# Shaping a minibinder for a DUF192 protein

The target is a DUF192 domain-containing protein from Castellaniella sp., possibly just one domain of it. The site consists mostly of loops and a helical patch.

Target sequence: MTTSYLPRLTRAMTLAAIAAAAPAVAQNPLPEQALRVGPHTIRVERADTPYTQSQGLMYRHDLDEDAGMLFEFDATDTLCFWMKNTLIPLSIAFIHEQRIVDIQDMQPLTTESHCSAYPANQALEMNQGWFARHGIRVGDPIGKIPSVPPTPSGPGALNRDFAPQSPN

Starting 64-residue minibinder: MLYKVALVGQPPNSGQRPLSMAEAKELIRFLEAMEVSADELEAVRVDVEPPETFPAKDFLKLKD

The two are predicted to dock like this:
Amino acid sequence: MTTSYLPRLTRAMTLAAIAAAAPAVAQNPLPEQALRVGPHTIRVERADTPYTQSQGLMYRHDLDEDAGMLFEFDATDTLCFWMKNTLIPLSIAFIHEQRIVDIQDMQPLTTESHCSAYPANQALEMNQGWFARHGIRVGDPIGKIPSVPPTPSGPGALNRDFAPQSPN
Amino acid sequence: MLYKVALVGQPPNSGQRPLSMAEAKELIRFLEAMEVSADELEAVRVDVEPPETFPAKDFLKLKD
């Protein structure tokens, strides 16, 4: 391997960074966790800090079909997202109280704001078209996978009968 | 004093946690490392009405 033999593009790239030290963009995925979207289970990275929320999926070249990013905010209000430095087409679902309230498609490398039509405190980004391909619509539930084992007697229920009405 | 970071000419994300001046500067520098130019960013002081807006280049020069 020769240190001087990156292609000519590498020499053009010396204007920015030596040896094409590509920024470590998209090489720093966050830990994934399971999320239920309607009847489907996906894996999400969580963006719950100003940094992770601002970075989002910048510089990712691909996203597995059932992978996404869940943005979590401290307040319920209008949420606005951008596609700055975001290379893949995405769809975003805005979430209030564990229900999807709005779904929008977003084009790569655009900076206009995509703002929720209704107040929301979470947003889920997936590959563009994921919601439509999986029959997910506004009003459908989104939630973390429950840690409580299922009861033998079909609860009619979403296991909420086992969650104390408050965590008391 | 509390701030949010936004694109120039765009409203700050209202769900974003308001930041101290030091935190907002760190976020701006983080975004510059992600190749968002400071020319594209502003800090918005949100603990006053109306909010006060600072170009990120000017904001980075303020003393903490």

All structures and binding changes here are computed predictions, not laboratory measurements.

Initially, the binder's first helix lays Leu27 and Phe30 against target Tyr51, and Met34 against target Met58 and Tyr59. Binder Leu7 meets target Trp82, and binder Glu40 forms a salt bridge with target Lys84. Each candidate modifies the running best, and its substitutions carry forward only if it ranks higher.

## Leucine 27 to tyrosine, phenylalanine 30 to leucine

Can the helix carry its ring one turn earlier? Predicted affinity falls sharply. The original pair covers target Pro50, Tyr51 and Gln55, whereas the candidate cannot be placed reliably.

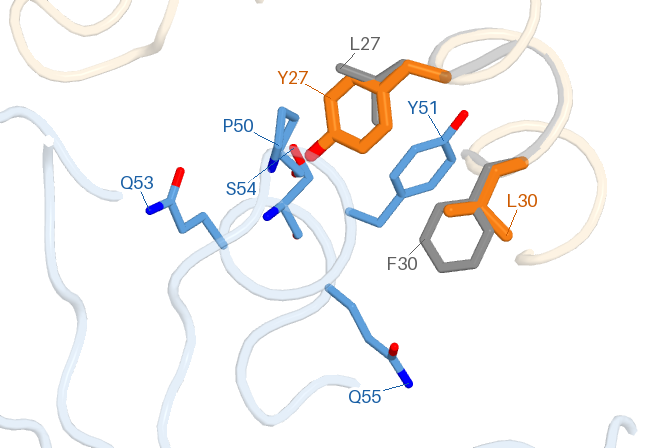
Leucine 27 to tyrosine and phenylalanine 30 to leucine on the earlier pose, with old side chains gray, new ones orange, and target residues including Tyr51 blue. Dashes in these pictures mark polar contacts in a single prediction; the text goes by what most predictions agree on, which may be fewer bonds.

## Asparagine 13 to isoleucine, glutamate 26 to asparagine

What do a greasier loop and a less acidic helix bring? The candidate ranks higher and becomes the running best. Binder Ile13 trades a hydrogen bond to target Cys80's backbone for contact with target Phe73, while binder Asn26 rests on target Tyr51 instead of hydrogen bonding. Binder Gln16 and Glu35 gain hydrogen bonds, which may also contribute.

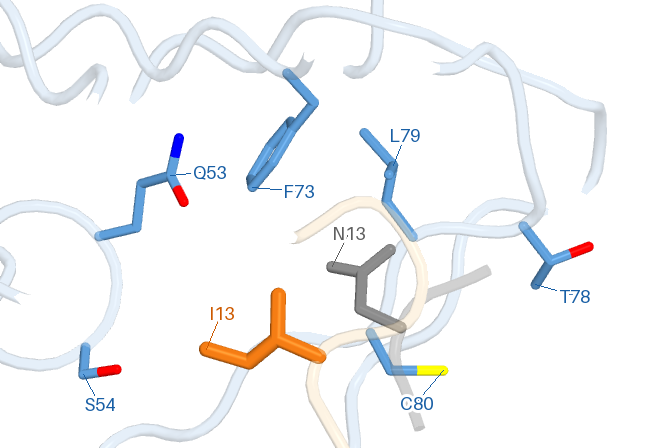
Asparagine 13 to isoleucine, near target Phe73 and Cys80.

## Leucine 31 to phenylalanine, glutamate 35 to aspartate

Does a larger helix residue pair well with a shorter loop acid? This is predicted to impair binding. Binder Phe31 presses more closely on target Ser54 and Trp82, but the pose shifts and binder Asp35 loses the hydrogen bonds to target Tyr59 and Asn85.

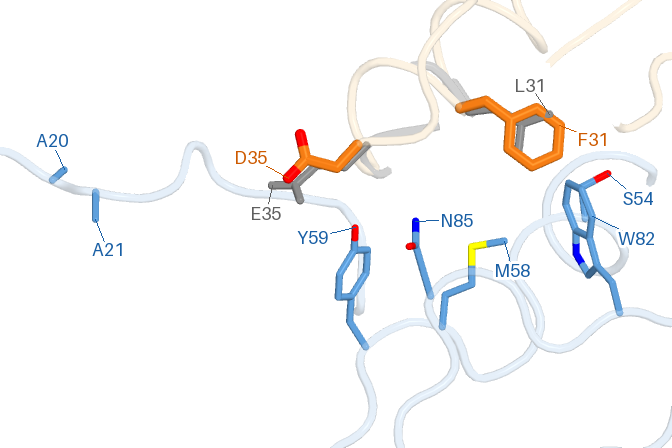
Leucine 31 to phenylalanine and glutamate 35 to aspartate, near target Trp82 and Tyr59.

## Leucine 27 to phenylalanine, phenylalanine 30 to methionine

Will another hydrophobic pair suit the helix? The candidate ranks far lower. In a shifted pose, binder position 27 loses target Tyr51 and position 30 loses target Gln55, suggesting that shape matters beyond greasiness.

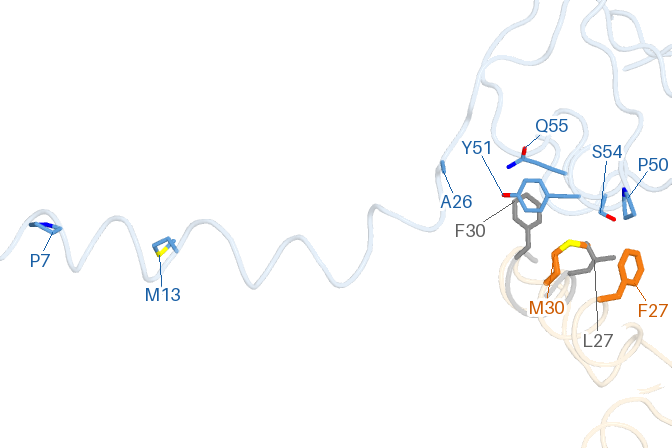
Leucine 27 to phenylalanine and phenylalanine 30 to methionine, near target Pro50 and Tyr51.

## Proline 11 to tyrosine, isoleucine 13 to tryptophan, phenylalanine 30 to valine

What if the loop gains aromatics while the helix loses one? Predicted affinity is much lower. The replaced residues touch target Cys80, Phe73 and Tyr51, among others, and no dependable pose emerges to explain the loss.

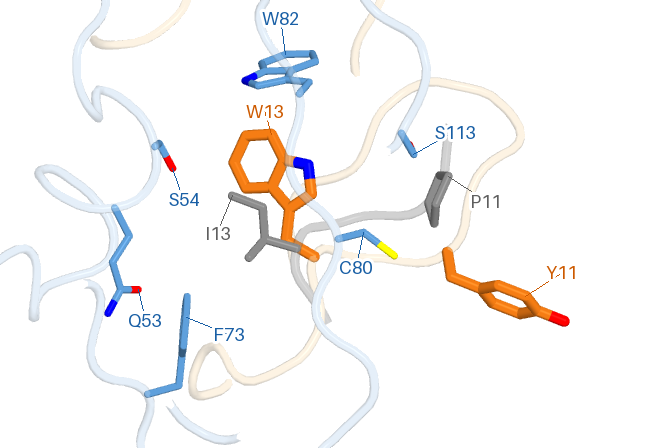
Proline 11 to tyrosine and isoleucine 13 to tryptophan, near target Phe73 and Cys80.

## Arginine 17 to isoleucine, leucine 27 to alanine

How does removing a loop charge and trimming the helix fare? It is predicted to be strongly deleterious, leaving the pose uncertain. Binder Arg17 only grazes the target, so losing leucine's cover of target Pro50 and Tyr51 seems the likelier cause.

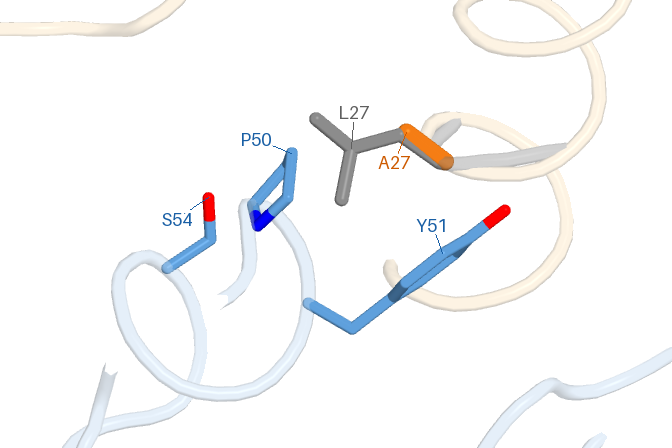
Leucine 27 to alanine on the earlier pose, near target Pro50 and Tyr51.

## Glutamate 35 to glycine, glutamate 40 to aspartate

Can two loop glutamates shrink? Predicted affinity falls. Binder Asp40 keeps the salt bridge and Gly35 keeps its backbone bond to target Asn85, so the lost hydrogen bond to target Tyr59, or glycine's flexibility, may be responsible.

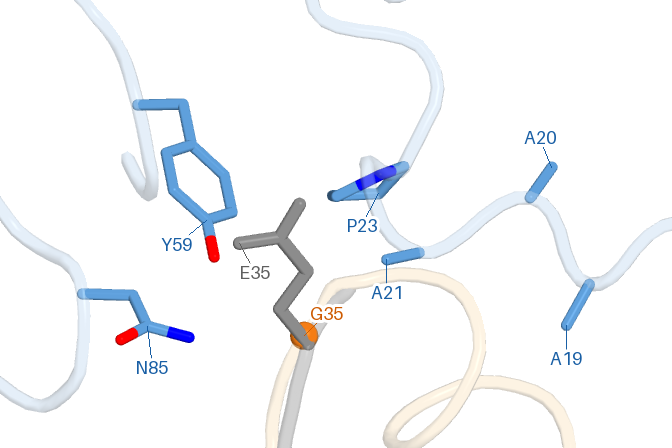
Glutamate 35 to glycine, near target Tyr59 and Asn85.

## Leucine 7 to tyrosine, leucine 19 to phenylalanine

Can rings replace a strand leucine and a loop leucine? The candidate ranks much lower and has no trustworthy pose. The leucines sit against target Trp82, Thr111 and Pro50, where rigid rings may not fit.

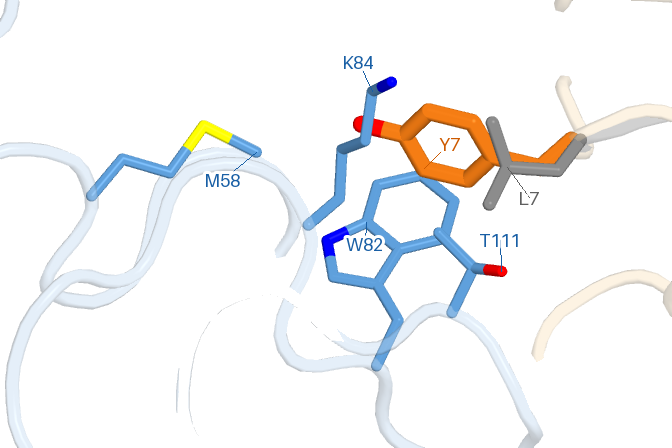
Leucine 7 to tyrosine on the earlier pose, near target Trp82 and Thr111.

## Leucine 27 to glutamine, glutamate 40 to aspartate

What about a polar helix residue with a shorter loop acid? Predicted affinity falls steeply, and the placement is unresolved. Binder Asp40 keeps its salt bridge in an earlier, milder loss, so glutamine probably suits the rings of target Pro50 and Tyr51 poorly.

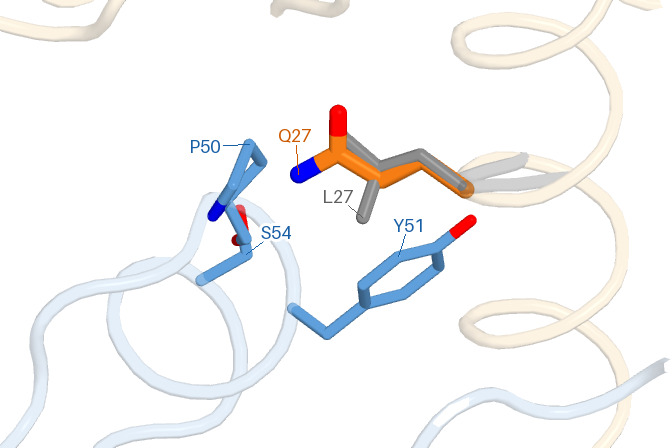
Leucine 27 to glutamine on the earlier pose, near target Pro50 and Tyr51.

## Arginine 17 to tyrosine, methionine 34 to tyrosine, glutamate 35 to valine

What follows from remodelling the helix end and flanking loops? The candidate ranks far lower. The binder docks differently: positions 34 and 35 leave target Tyr59 and Asn85 for target His96, and binder Tyr17 reaches target Asp105. New contacts need not mean a better design.

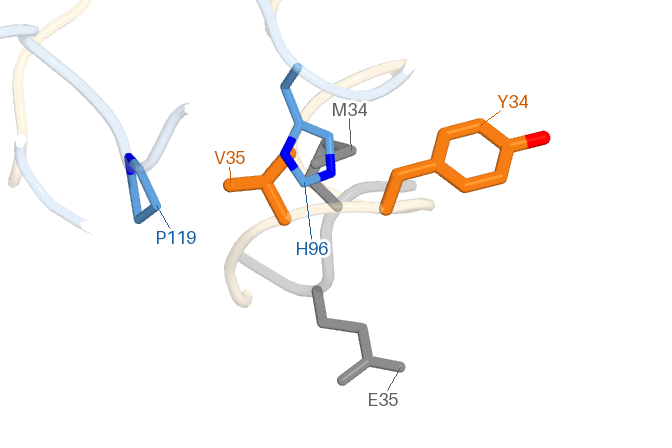
Methionine 34 to tyrosine and glutamate 35 to valine near target His96 and Pro119, with the old binder on the new pose.

## Leucine 7 to phenylalanine, isoleucine 13 to phenylalanine

Do phenylalanines suit the strand and loop? They are predicted to impair binding greatly. As the pose shifts, binder Phe7 keeps target Trp82 but loses Thr111, and binder Phe13 leaves target Phe73, perhaps for lack of room.

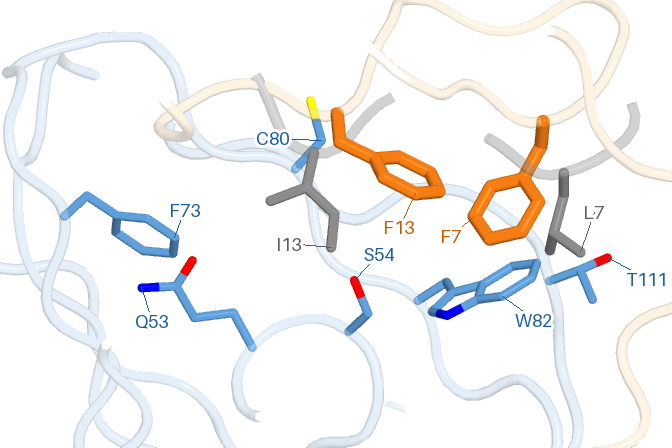
Leucine 7 and isoleucine 13 to phenylalanine, near target Trp82 and Phe73.

## Asparagine 26 to glutamine, methionine 34 to asparagine

How do these amides fare in the helix? Predicted affinity is far lower. Binder Gln26 adds a hydrogen bond to target Tyr51, and binder Asn34 keeps its backbone bonds. The likely cost is methionine's lost packing against target Gln55, Met58 and Tyr59.

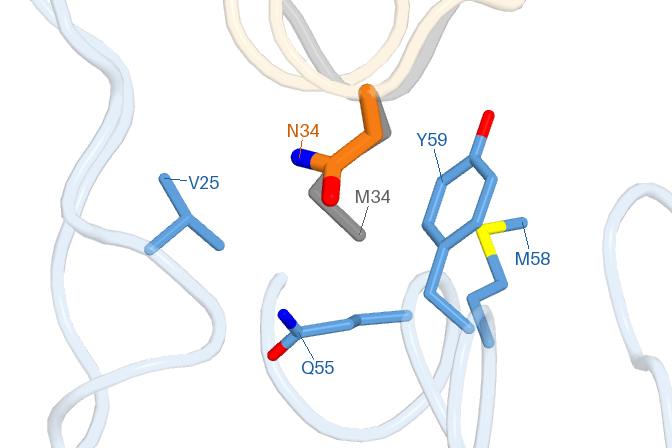
Methionine 34 to asparagine near target Met58 and Tyr59, with the old binder on the new pose.

## Leucine 7 to lysine, phenylalanine 30 to tyrosine

What do polar tips on the strand and helix do? Predicted affinity rises sharply, giving a new running best with a shifted pose. Binder Lys7 still lies against target Trp82 and adds hydrogen bonds to target Thr111 and Ser113. Binder Tyr30 retains the ring's contacts and hydrogen bonds to target Gln55. Either substitution could drive the gain.

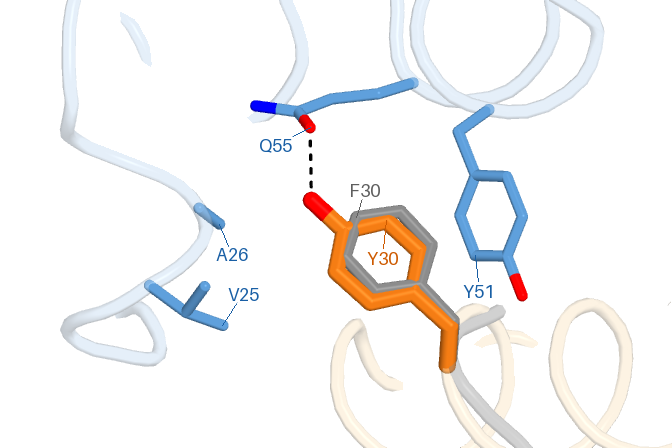
Phenylalanine 30 to tyrosine near target Tyr51 and Gln55, with the old binder on the new pose.

## Lysine 7 to threonine, serine 14 to tryptophan

Can bulk move from strand to loop? The candidate ranks much lower, and the pose shifts. Binder Thr7 touches target Trp82 without lysine's hydrogen bonds, while binder Trp14 gives up serine's bond to target Asp77.

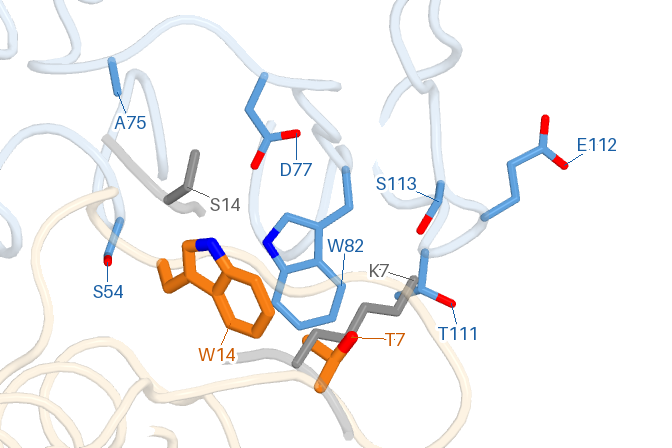
Lysine 7 to threonine and serine 14 to tryptophan, near target Trp82 and Asp77.

## Tyrosine 30 to leucine, glutamate 40 to aspartate

Will smaller helix and loop residues serve? They are predicted to be deleterious. The salt bridge survives a shift in pose, but binder Leu30 loses target Val25, Tyr51 and the hydrogen bond to Gln55, suggesting that a ring belongs here.

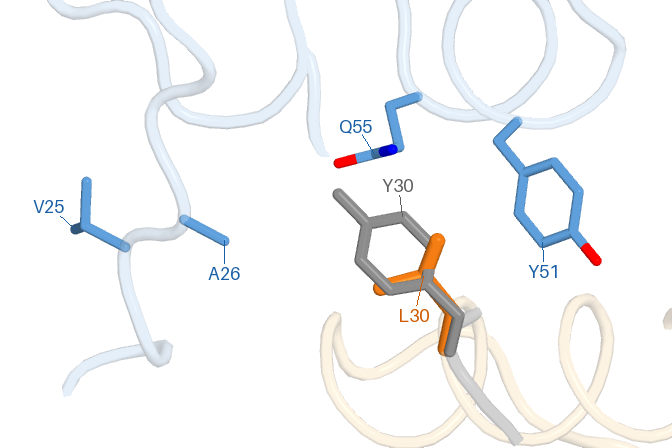
Tyrosine 30 to leucine, near target Tyr51 and Gln55.

## Glutamate 23 to aspartate, aspartate 39 to asparagine

What do conservative helix and loop substitutions change? Predicted affinity falls greatly, with no reliable pose. Binder Glu23 only brushes target Tyr51 and binder Asp39 has no steady partner, so contacts do not explain this.

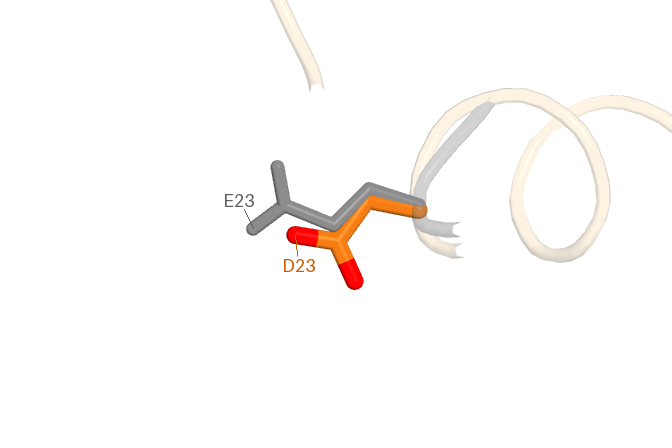
Glutamate 23 to aspartate on the earlier pose, with no target residue close enough to draw.

## Lysine 7 to leucine, isoleucine 13 to asparagine, serine 14 to methionine

What happens when two reversions accompany a loop methionine? The combination is predicted to improve binding and is kept. Binder Leu7 exchanges lysine's hydrogen bonds for packing against target Thr111. Binder Asn13 regains its bond to target Cys80 while touching Phe73 and Leu79, and binder Met14 pairs backbones with target Thr78. A better-seated loop may explain the gain, though no substitution is isolated.

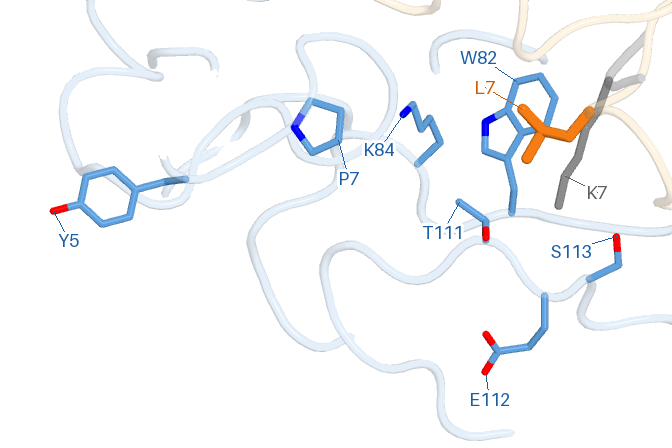
Lysine 7 to leucine, near target Trp82 and Thr111.

## What the predictions favor

This last candidate is the best overall and ranks far higher than the start. It carries serine 14 to methionine, glutamate 26 to asparagine and phenylalanine 30 to tyrosine.

Final sequence: MLYKVALVGQPPNMGQRPLSMAEAKNLIRYLEAMEVSADELEAVRVDVEPPETFPAKDFLKLKD

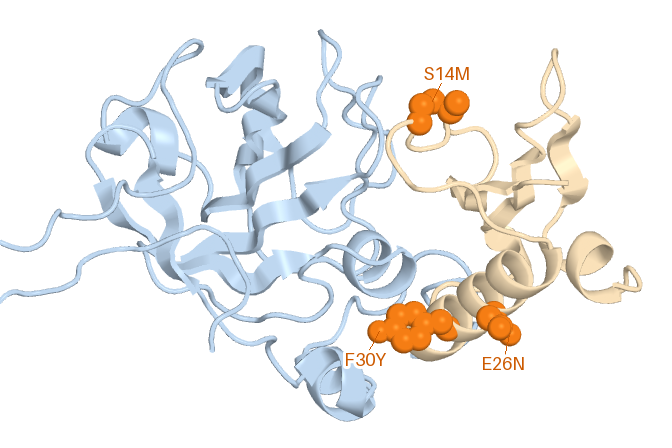
The final complex, with target pale blue, binder pale orange and side chains that differ from the start as orange spheres.

Because substitutions come in groups, these preferences are inferences. On the binder's helix, the predictions favor leucine at 27 against target Pro50 and Tyr51, an aromatic at 30, ideally tyrosine bonding to target Gln55, and flexible, hydrophobic methionine at 34 against target Met58 and Tyr59. Beyond the helix, they favor glutamates at 35 and 40, facing target Asn85 and Lys84.

Beside target Trp82, binder position 7 accepts leucine or lysine, both offering aliphatic packing. The binder's loop accepts asparagine or isoleucine at 13 and serine or methionine at 14. The predictions argue against aromatics at binder positions 7, 13, 14, 27 and 34, and against small or polar replacements for Leu27 and Met34.